User: The target is a SinR family protein from bacteria. Its sequence: MTVYLVSYDLNTPGQKHQKLLEAIKKYPGWARISESCYAIKTNSTVQAVYDALAAIIDRNDQLYIITVSKPWTGFGPKEVNEWLDSNL
The starting antibody, heavy chain then light chain: VH: EVQLVQSGAEVKKPGESLKISCQAFGYDFEFRAIEWIRQMPGQGLEWIGLIKPLVSDTNYNENFKGQATLSADKSSSTAYLQWSSLKASDTAMYFCARYNNRPHGNHYLDYWGQGTMVTVSS VL: DVVMTQTPLSLPVTPGEPASISCTSGQSLVDSNGNTYLHWYLQKPGQSPKLLIYKVSNRYSGVPDRFSGSGSGTDFTLKISRVEAEDVGVYFCSQILGIQVTFGQGTKLEIK

Predicted complex (target, then binder):
């Protein structure tokens, strides 16, 4: 499986944000990095992830899907740090 | 190969309703918006609206709210435009087009259906 | 809605000569991220529109290099360096700054 960062910026969040998070959390693994940035673990390609998530948001919203791996560094919640150590 | 195939031409009377179809081939229908555009005879292009098939979300041109209704059937990869209470001024070629949401945010209409001519006359 | 204005509306051209089409928007087409969503479509006689140039100056796949786009902000230009018979049709500029789409009135290019 590959780990991606999913980074987004929604101009008019509302229900669209909830639908986006529901889709993100259906991937085999996920962690919340920030309010608008999630890590996901999946067998899907980067393009397949983008296509699925982009279909939920509006054309004036931003969406980036970026492959990530070790090494990593950062500071945040223990649970997120452990997720990154285990999955990257 | 990506292709959008629309239903055939229609002749209508004022006050009647319209339902035209746009069937998609060659890509994952549910992941791309379908846009609807009309062209009155000898005139330019007017955007009617879009549908996002995955979530059934729609956005409309304000000028056509209450007249146009967009829908999609994911199982048949088909988008529909319904138009209520047609007027003679609704005589036009009606196109569907695929919105491209590829990386880089190009935001264009890359494939268009062949068009459905709708004639509204008494 | 963003009004798009094209000039000229009719453009007769001698084969082999250059052609130029102007498109002006009622407001800046640059979004908060610096992207400019101005596109050009060509509708050949009896056909559906086809994408020609995207985001001001990028040629779509299969478009000959005699087509070029330029401009910024509110003023945009499509140029054909040497018009060929296959270039006849109606050229539309289009904006997708937000969710809404608007088109220019169209410029009919004809061989004279």
């Amino acid at each position: 499986m590959t780990v991606y960062l999913v980074s987004y910026d929604l101009n008019t969040p509302g229900q669209k944000h909830q639908k986006l998070l529901e889709a993100i959390k259906k991937y085999p693994g996920w962690a919340r990095i920030s309010e608008s940035c999630y890590a996901i673990k999946t067998n899907s390609t980067v393009q397949a992830v983008y296509d699925a998530l982009a279909a939920i948001i509006d054309r004036n919203d931003q969406l980036y899907i970026i492959t990530v791996s070790k090494p990593w560094t950062g500071f945040g919640p223990k649970e997120v740090n452990e997720w990154l150590d285990s999955n990257l | 190969e990506v292709q959008l195939v629309q239903s055939g031409a229609e002749v209508k009377k004022p006050g009647e309703s319209l339902k035209i179809s746009c069937q998609a081939f060659g890509y994952d229908f549910e992941f791309r918006a379908i846009e609807w555009i009309r062209q009155m005879p000898g005139q330019g292009l007017e955007w009617i609206g879009l549908i996002k098939p995955l979530v059934s979300d729609t956005n409309y041109n304000e000028n056509f709210k209450g007249q146009a209704t967009l829908s999609a059937d994911k199982s048949s990869s088909t988008a529909y435009l319904q138009w209520s209470s047609l007027k003679a001024s609704d005589t036009a070629m009606y196109f569907c087009a695929r919105y491209n949401n590829r990386p880089h945010g190009n935001h264009y209409l890359d494939y268009w259906g062949q068009g459905t001519m709708v004639t509204v006359s008494s | 809605d963003v009004v798009m204005t094209q000039t000229p509306l009719s453009l007769p051209v001698t084969p082999g000569e250059p052609a130029s089409i102007s498109c002006t928007s009622g407001q800046s087409l640059v979004d908060s991220n610096g992207n400019t969503y101005l596109h050009w479509y060509l509708q050949k006689p009896g056909q559906s529109p086809k994408l020609l140039i995207y985001k001001v100056s990028n040629r779509y796949s299969g478009v000959p290099d005699r087509f070029s786009g330029s401009g910024s902000g509110t003023d945009f230009t499509l140029k054909i360096s040497r018009v060929e018979a296959e270039d006849v049709g109606v050229y539309f500029c289009s904006q997708i700054l937000g969710i809404q789409v608007t088109f220019g009135q169209g410029t009919k290019l004809e061989i004279k």
Both the complexes and the verdicts on them come from computed structure predictions scored at the binding interface, not from laboratory measurement. Residues are numbered sequentially along each chain shown. The first round is heavy Y99G, in CDR-H3. What does removing that side chain do?

Reply: Predicted binding is essentially unchanged, so the starting design remains the current lead. Heavy Tyr99 rests against the target's Arg59, and glycine has no side chain to do that. Neighbouring heavy Asn101 takes over in the model: it hydrogen-bonds to target Asp58, pairs backbone to backbone with Arg59 and lies against it. In exchange, heavy Phe31 loses its contact with target Ala52, and heavy Asp57 loses its salt bridge with target Lys19. The gains and losses probably offset each other.

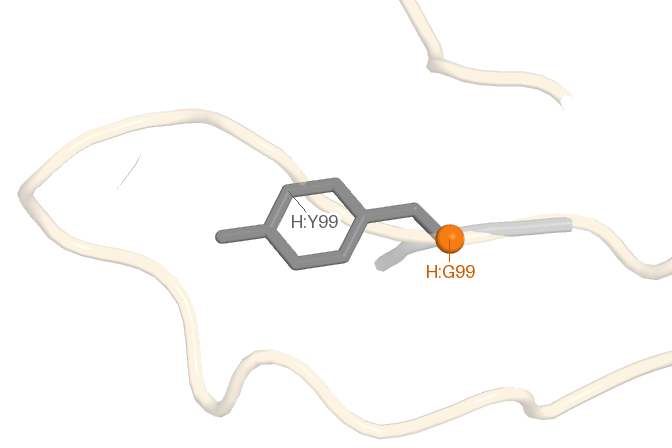
Heavy Y99G, with the old side chain in gray and the new residue in orange, the old binder laid onto the new pose; target residues would be blue, but none is close enough to be drawn. These views use one predicted model apiece and draw its polar contacts as dashes; a bond that most other predictions lack is treated as absent in the text.

User: The same position again, now with a long, positively charged side chain: heavy Y99R. How does it fare?

Reply: Y99R is predicted to be strongly damaging, and the current lead stays as it was. Tyr99 sits against target Arg59, so arginine puts a second positive charge where one already waits. Repulsion is a likely reason, since glycine at this position costs nothing. The model doesn't settle on a reliable complex here, so the new contacts can't be read.

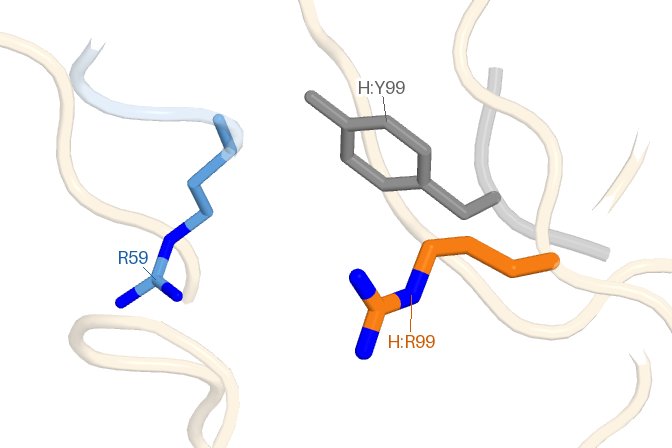
Heavy Y99R, shown with target Arg59.

User: Next come two changes together, heavy F31H in CDR-H1 and heavy L50Y at the start of CDR-H2. What happens to the prediction?

Reply: The pair is less likely to bind, by the model, and isn't carried forward. In the current lead, Phe31 lies against target Asp51, Ala52 and Ala55, while Leu50 only grazes target Arg59. Histidine is more polar than phenylalanine, which may suit the two alanines less well. But the new complex is not predicted reliably, and nothing in this round separates one change from the other.

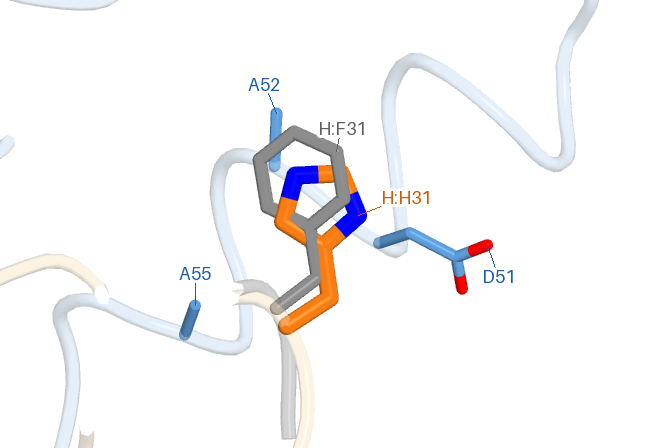
Heavy F31H, shown with target Asp51, Ala52 and Ala55.

User: Now heavy N59S, late in CDR-H2. Does the smaller polar side chain matter?

Reply: It is predicted to be tolerated, with no real difference in binding, and the lead doesn't change. Asn59 comes only marginally close to target Asp58, and Ser59 makes no lasting contact at all. There was little to lose, which probably explains the flat result.

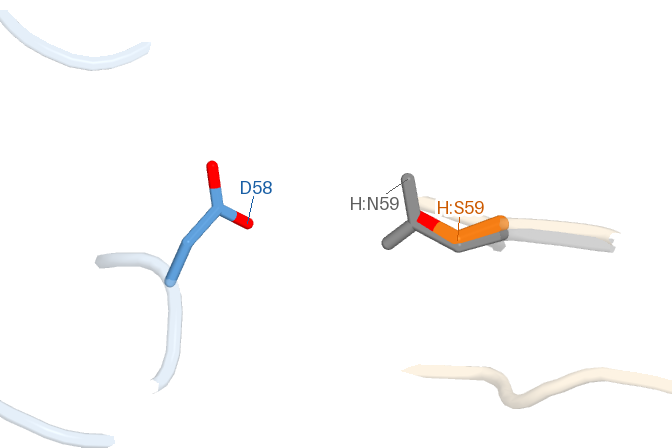
Heavy N59S, shown with target Asp58.

User: Another pair: heavy E35Y in CDR-H1 with heavy R102N in CDR-H3. Where does it land?

Reply: It comes out far behind in the prediction, and both changes are dropped. Glu35 forms a salt bridge with target Arg59, which an uncharged tyrosine cannot make. Arg102 merely brushes target Gln47 and Tyr50. Losing the charge pair is the more obvious suspect, but this round can't assign the blame, and the predicted complex is too uncertain to show replacement contacts.

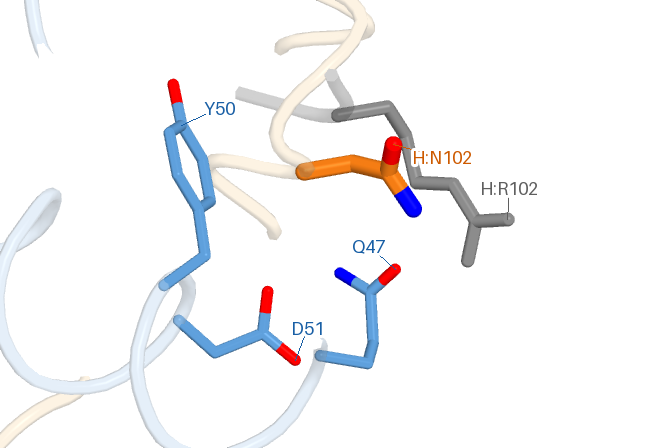
Heavy R102N, shown with target Gln47, Tyr50 and Asp51.

User: Back to CDR-H1 with a single change, heavy F31L. What does swapping the aromatic ring for a smaller greasy side chain do?

Reply: Predicted binding is stronger, and F31L becomes part of the current lead. The contacts don't show why: Phe31 touches target Asp51, Ala52 and Ala55, whereas Leu31 keeps only the one with Asp51. A smaller hydrophobic side chain may simply be easier to accommodate here, but that is a guess.

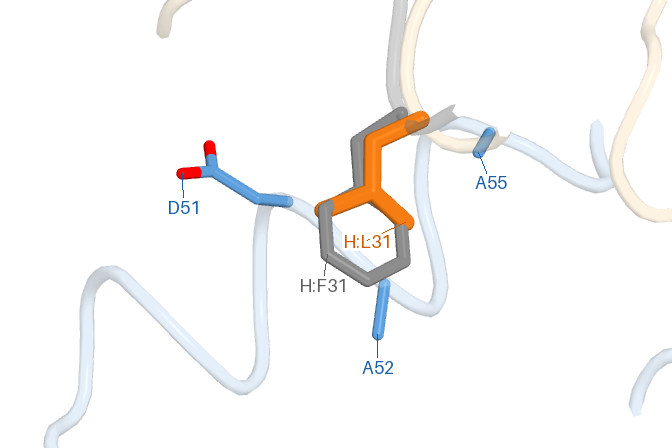
Heavy F31L, shown with target Asp51, Ala52 and Ala55.

User: With Leu31 in place, the next round joins heavy L50F and heavy K52S, both in CDR-H2. What is the outcome?

Reply: A large predicted loss, so neither change is kept. Lys52 does two jobs in the current lead: its side chain hydrogen-bonds to the backbone of target Ile56 and forms a salt bridge with target Asp58. Serine is short and uncharged, so it cannot replace that salt bridge. This probably contributes, but phenylalanine arrives at position 50 in the same round, and its share is unknown. The model finds no dependable arrangement for the pair.

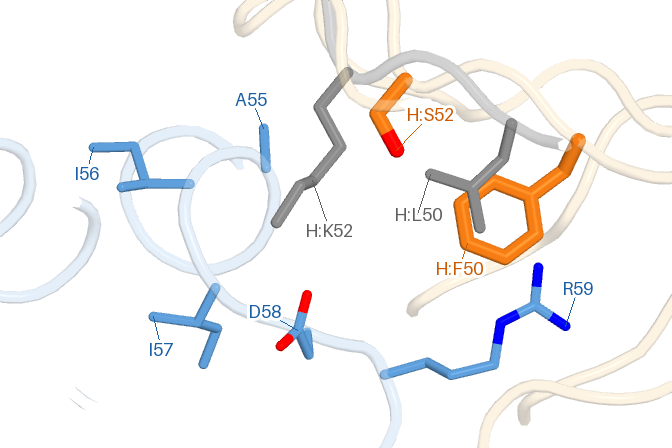
Heavy K52S and L50F, shown with target Ala55, Ile56, Ile57, Asp58 and Arg59.

User: Heavy L54F is next, also in CDR-H2. Is a larger hydrophobic side chain useful there?

Reply: By the model, this version is less likely to bind, and Leu54 stays. Phe54 still rests on target Ala55 and Ile56, just as leucine does. What disappears is next door: the backbone of heavy Val55 no longer hydrogen-bonds to target Lys19. The bulkier ring may disturb the loop around it, giving up a neighbour's contact without adding one of its own.

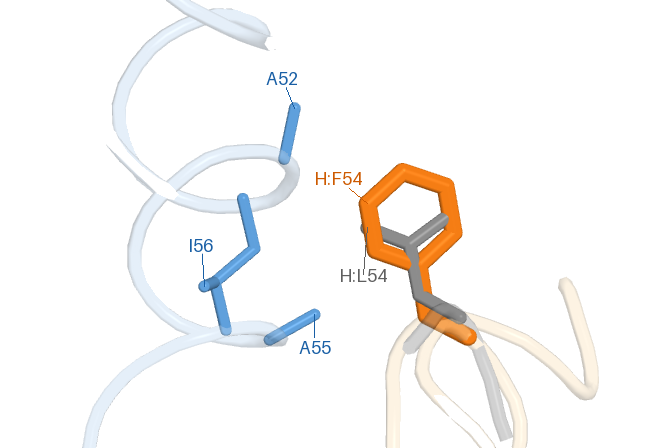
Heavy L54F, shown with target Ala52, Ala55 and Ile56.

User: Heavy E35Q now, in CDR-H1. The shape is nearly the same and the charge is gone. What does the prediction say?

Reply: This one change is predicted to be severely damaging, and Glu35 is retained. Glutamine is almost the same size as glutamate but carries no negative charge, so the salt bridge with target Arg59 is no longer possible. As only this residue differs from the lead, the charge itself appears to matter. The complex is not modelled with confidence, so any other shifts stay hidden.

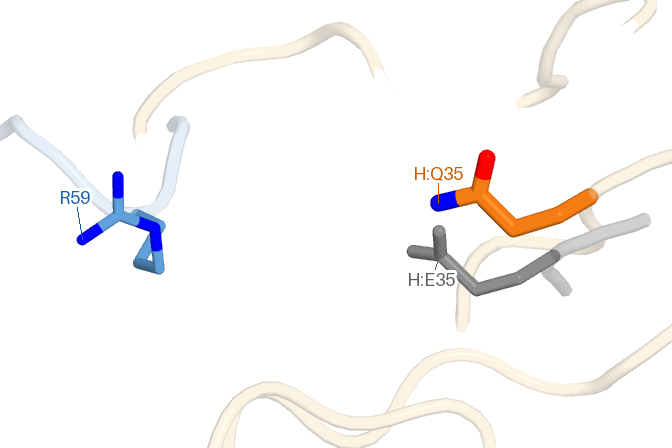
Heavy E35Q, shown with target Arg59.

User: Position 31 again, this time heavy L31R. Target Asp51 is nearby; does a positive charge help?

Reply: No: the change falls behind in the prediction, and Leu31 remains. Arg31 lies against target Asp51 and also reaches Ala52, so it touches more than leucine does. Yet no salt bridge with Asp51 appears. A charged side chain beside alanine may pay for losing water without earning enough back, though the contacts alone don't prove it.

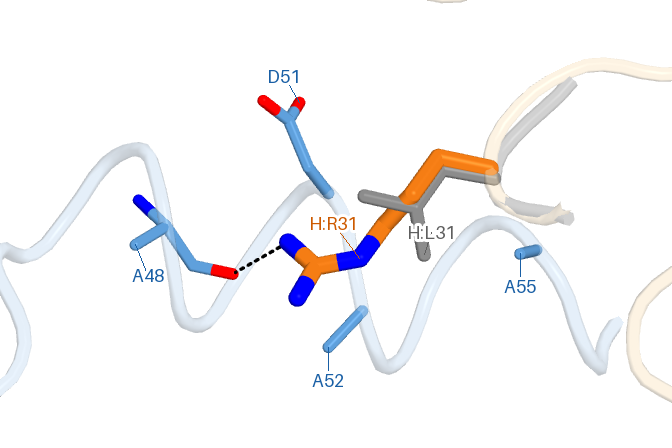
Heavy L31R, shown with target Ala48, Asp51, Ala52 and Ala55.

User: Over to the light chain: I99V, in CDR-L3. What does trimming that side chain do?

Reply: Very little; predicted binding holds level and the lead is unchanged. Light Ile99 rests on target Asp58, and so does Val99. Both side chains are hydrophobic and close in size, which fits the lack of any difference.

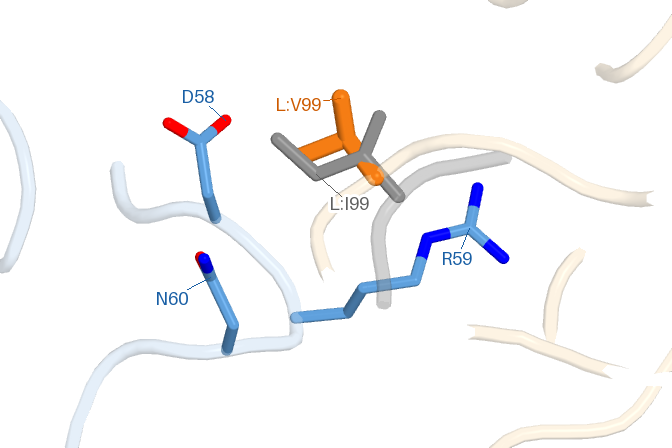
Light I99V, shown with target Asp58, Arg59 and Asn60.

User: A pair on the heavy chain: L50Q in CDR-H2 plus R102H in CDR-H3. How do they do together?

Reply: Together they are predicted to be tolerated, neither helping nor hurting, so the current lead continues without them. Gln50 skims target Asp58 and Arg59, where Leu50 skims only Arg59. His102 keeps the same faint contact with target Tyr50 that Arg102 has. Heavy Asn59 gains a hydrogen bond to Asp58, yet overall predicted binding doesn't improve. Both positions look peripheral, although opposing effects could be cancelling out.

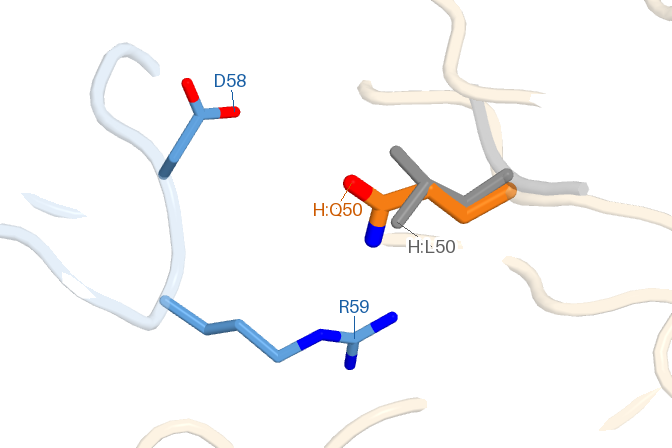
Heavy L50Q, shown with target Asp58 and Arg59.

User: Heavy Y99R returns, now in the lead that carries Leu31. Does the new background alter the verdict?

Reply: The change is still predicted to weaken binding, though less drastically than in the starting design, and Tyr99 stays. This time the pose can be read, and it shows Arg99 close to target Arg59, like charge facing like charge. That supports repulsion as the likely problem.

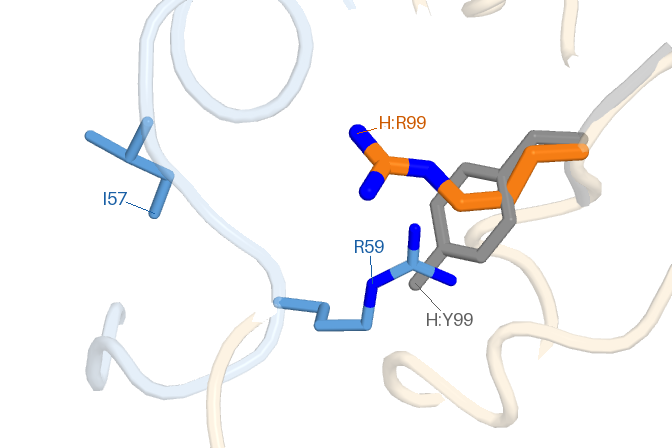
Heavy Y99R in the Leu31 background, shown with target Ile57 and Arg59.

User: Next is heavy N101L, in the middle of CDR-H3. What comes of replacing a polar side chain with a greasy one?

Reply: N101L is predicted to be advantageous and joins F31L in the current lead. Asn101 has only glancing contact with target Tyr50, Ala54 and Ala55. Leu101 sits firmly against Ala54 and Arg59, and its backbone hydrogen-bonds to Tyr50. Elsewhere, heavy Arg32 picks up a salt bridge with target Asp51. A hydrophobic side chain plausibly suits the surface by Ala54 better than a polar one, and the added salt bridge may help too.

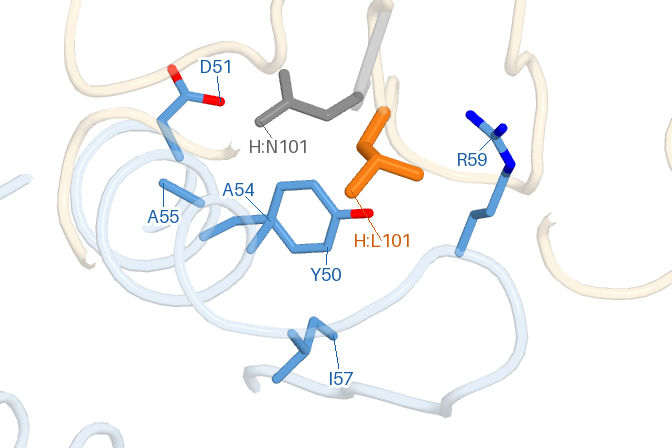
Heavy N101L, shown with target Tyr50, Asp51, Ala54, Ala55, Ile57 and Arg59.

User: Then heavy A33P in CDR-H1 together with heavy H104R in CDR-H3. What does this pair do?

Reply: The pair comes out ahead in the prediction, and both changes enter the lead. The contacts don't explain it. Neither Ala33 nor His104 has a steady contact with the target, and neither do Pro33 and Arg104. Heavy Leu101 even loses its contact with target Ala54. Any benefit would have to be indirect, perhaps through the shape of the loops, and there is no telling which change supplies it.

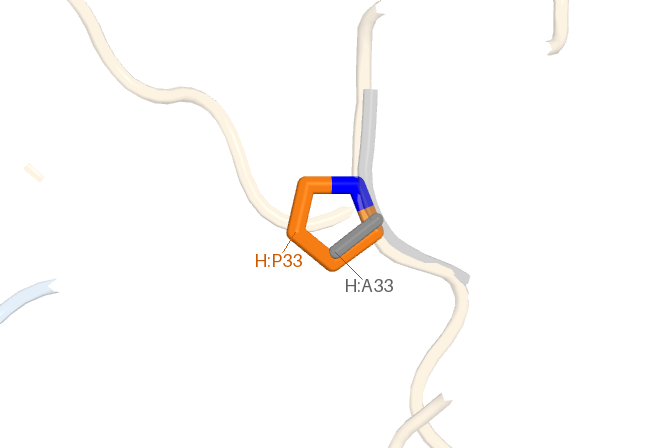
Heavy A33P, with no target residue close enough to be drawn.

User: Which design is best overall, and what does it carry?

Reply: The best is the last lead, with heavy F31L, A33P, N101L and H104R. Its predicted binding is far stronger than the starting design's, while its modelled interface earns only moderate confidence. Its sequence: VH: EVQLVQSGAEVKKPGESLKISCQAFGYDFELRPIEWIRQMPGQGLEWIGLIKPLVSDTNYNENFKGQATLSADKSSSTAYLQWSSLKASDTAMYFCARYNLRPRGNHYLDYWGQGTMVTVSS VL: DVVMTQTPLSLPVTPGEPASISCTSGQSLVDSNGNTYLHWYLQKPGQSPKLLIYKVSNRYSGVPDRFSGSGSGTDFTLKISRVEAEDVGVYFCSQILGIQVTFGQGTKLEIK

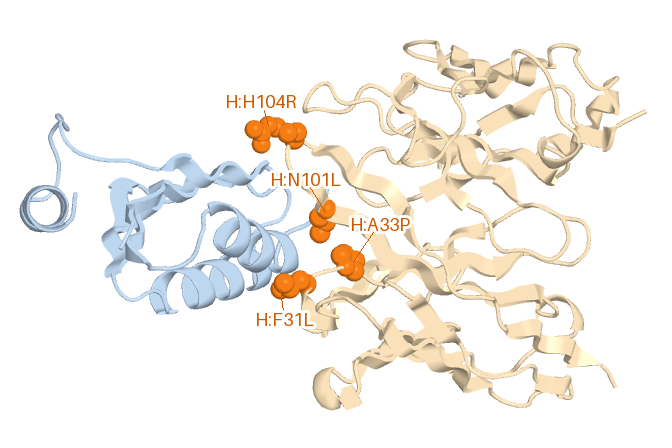
The whole final complex, with the target in pale blue, the binder in pale orange and the side chains that differ from the start as orange spheres.

User: So what does this target want from a binder?

Reply: Above all, the predictions favor matching its charges. Target Arg59 wants a negative partner, and heavy Glu35 provides it; even the near-identical glutamine is predicted to be very costly. Heavy Lys52 answers target Asp58 and also holds the backbone of Ile56. Keeping it is sensible, though its only replacement was tested alongside another change. Heavy Asp57 pairs with target Lys19, but it was never varied.

Around the target's alanines, modest hydrophobic side chains do well. Leucine is favored at heavy 31 over phenylalanine and arginine, and histidine did poorly there in a pair. At heavy 54, leucine is favored over phenylalanine. At heavy 101, leucine is favored over asparagine.

Heavy 99 can be tyrosine or even glycine, but arginine should be avoided beside Arg59. Light 99 accepts isoleucine or valine, resting on Asp58. Light Asn33, hydrogen-bonded to target Gln62, and light Ile96, against Arg59, complete the modelled interface but were not tested.

Heavy 59 tolerates serine. Heavy 50 and 102 are less certain, because they changed only in pairs: glutamine with histidine was neutral, while the other combinations did worse. The benefit of Pro33 with Arg104 is also a joint one, so the two are best kept together until each is examined alone. The broader lesson is that counting contacts isn't enough: Leu31 touches less than Phe31 or Arg31, yet is predicted to bind better than either.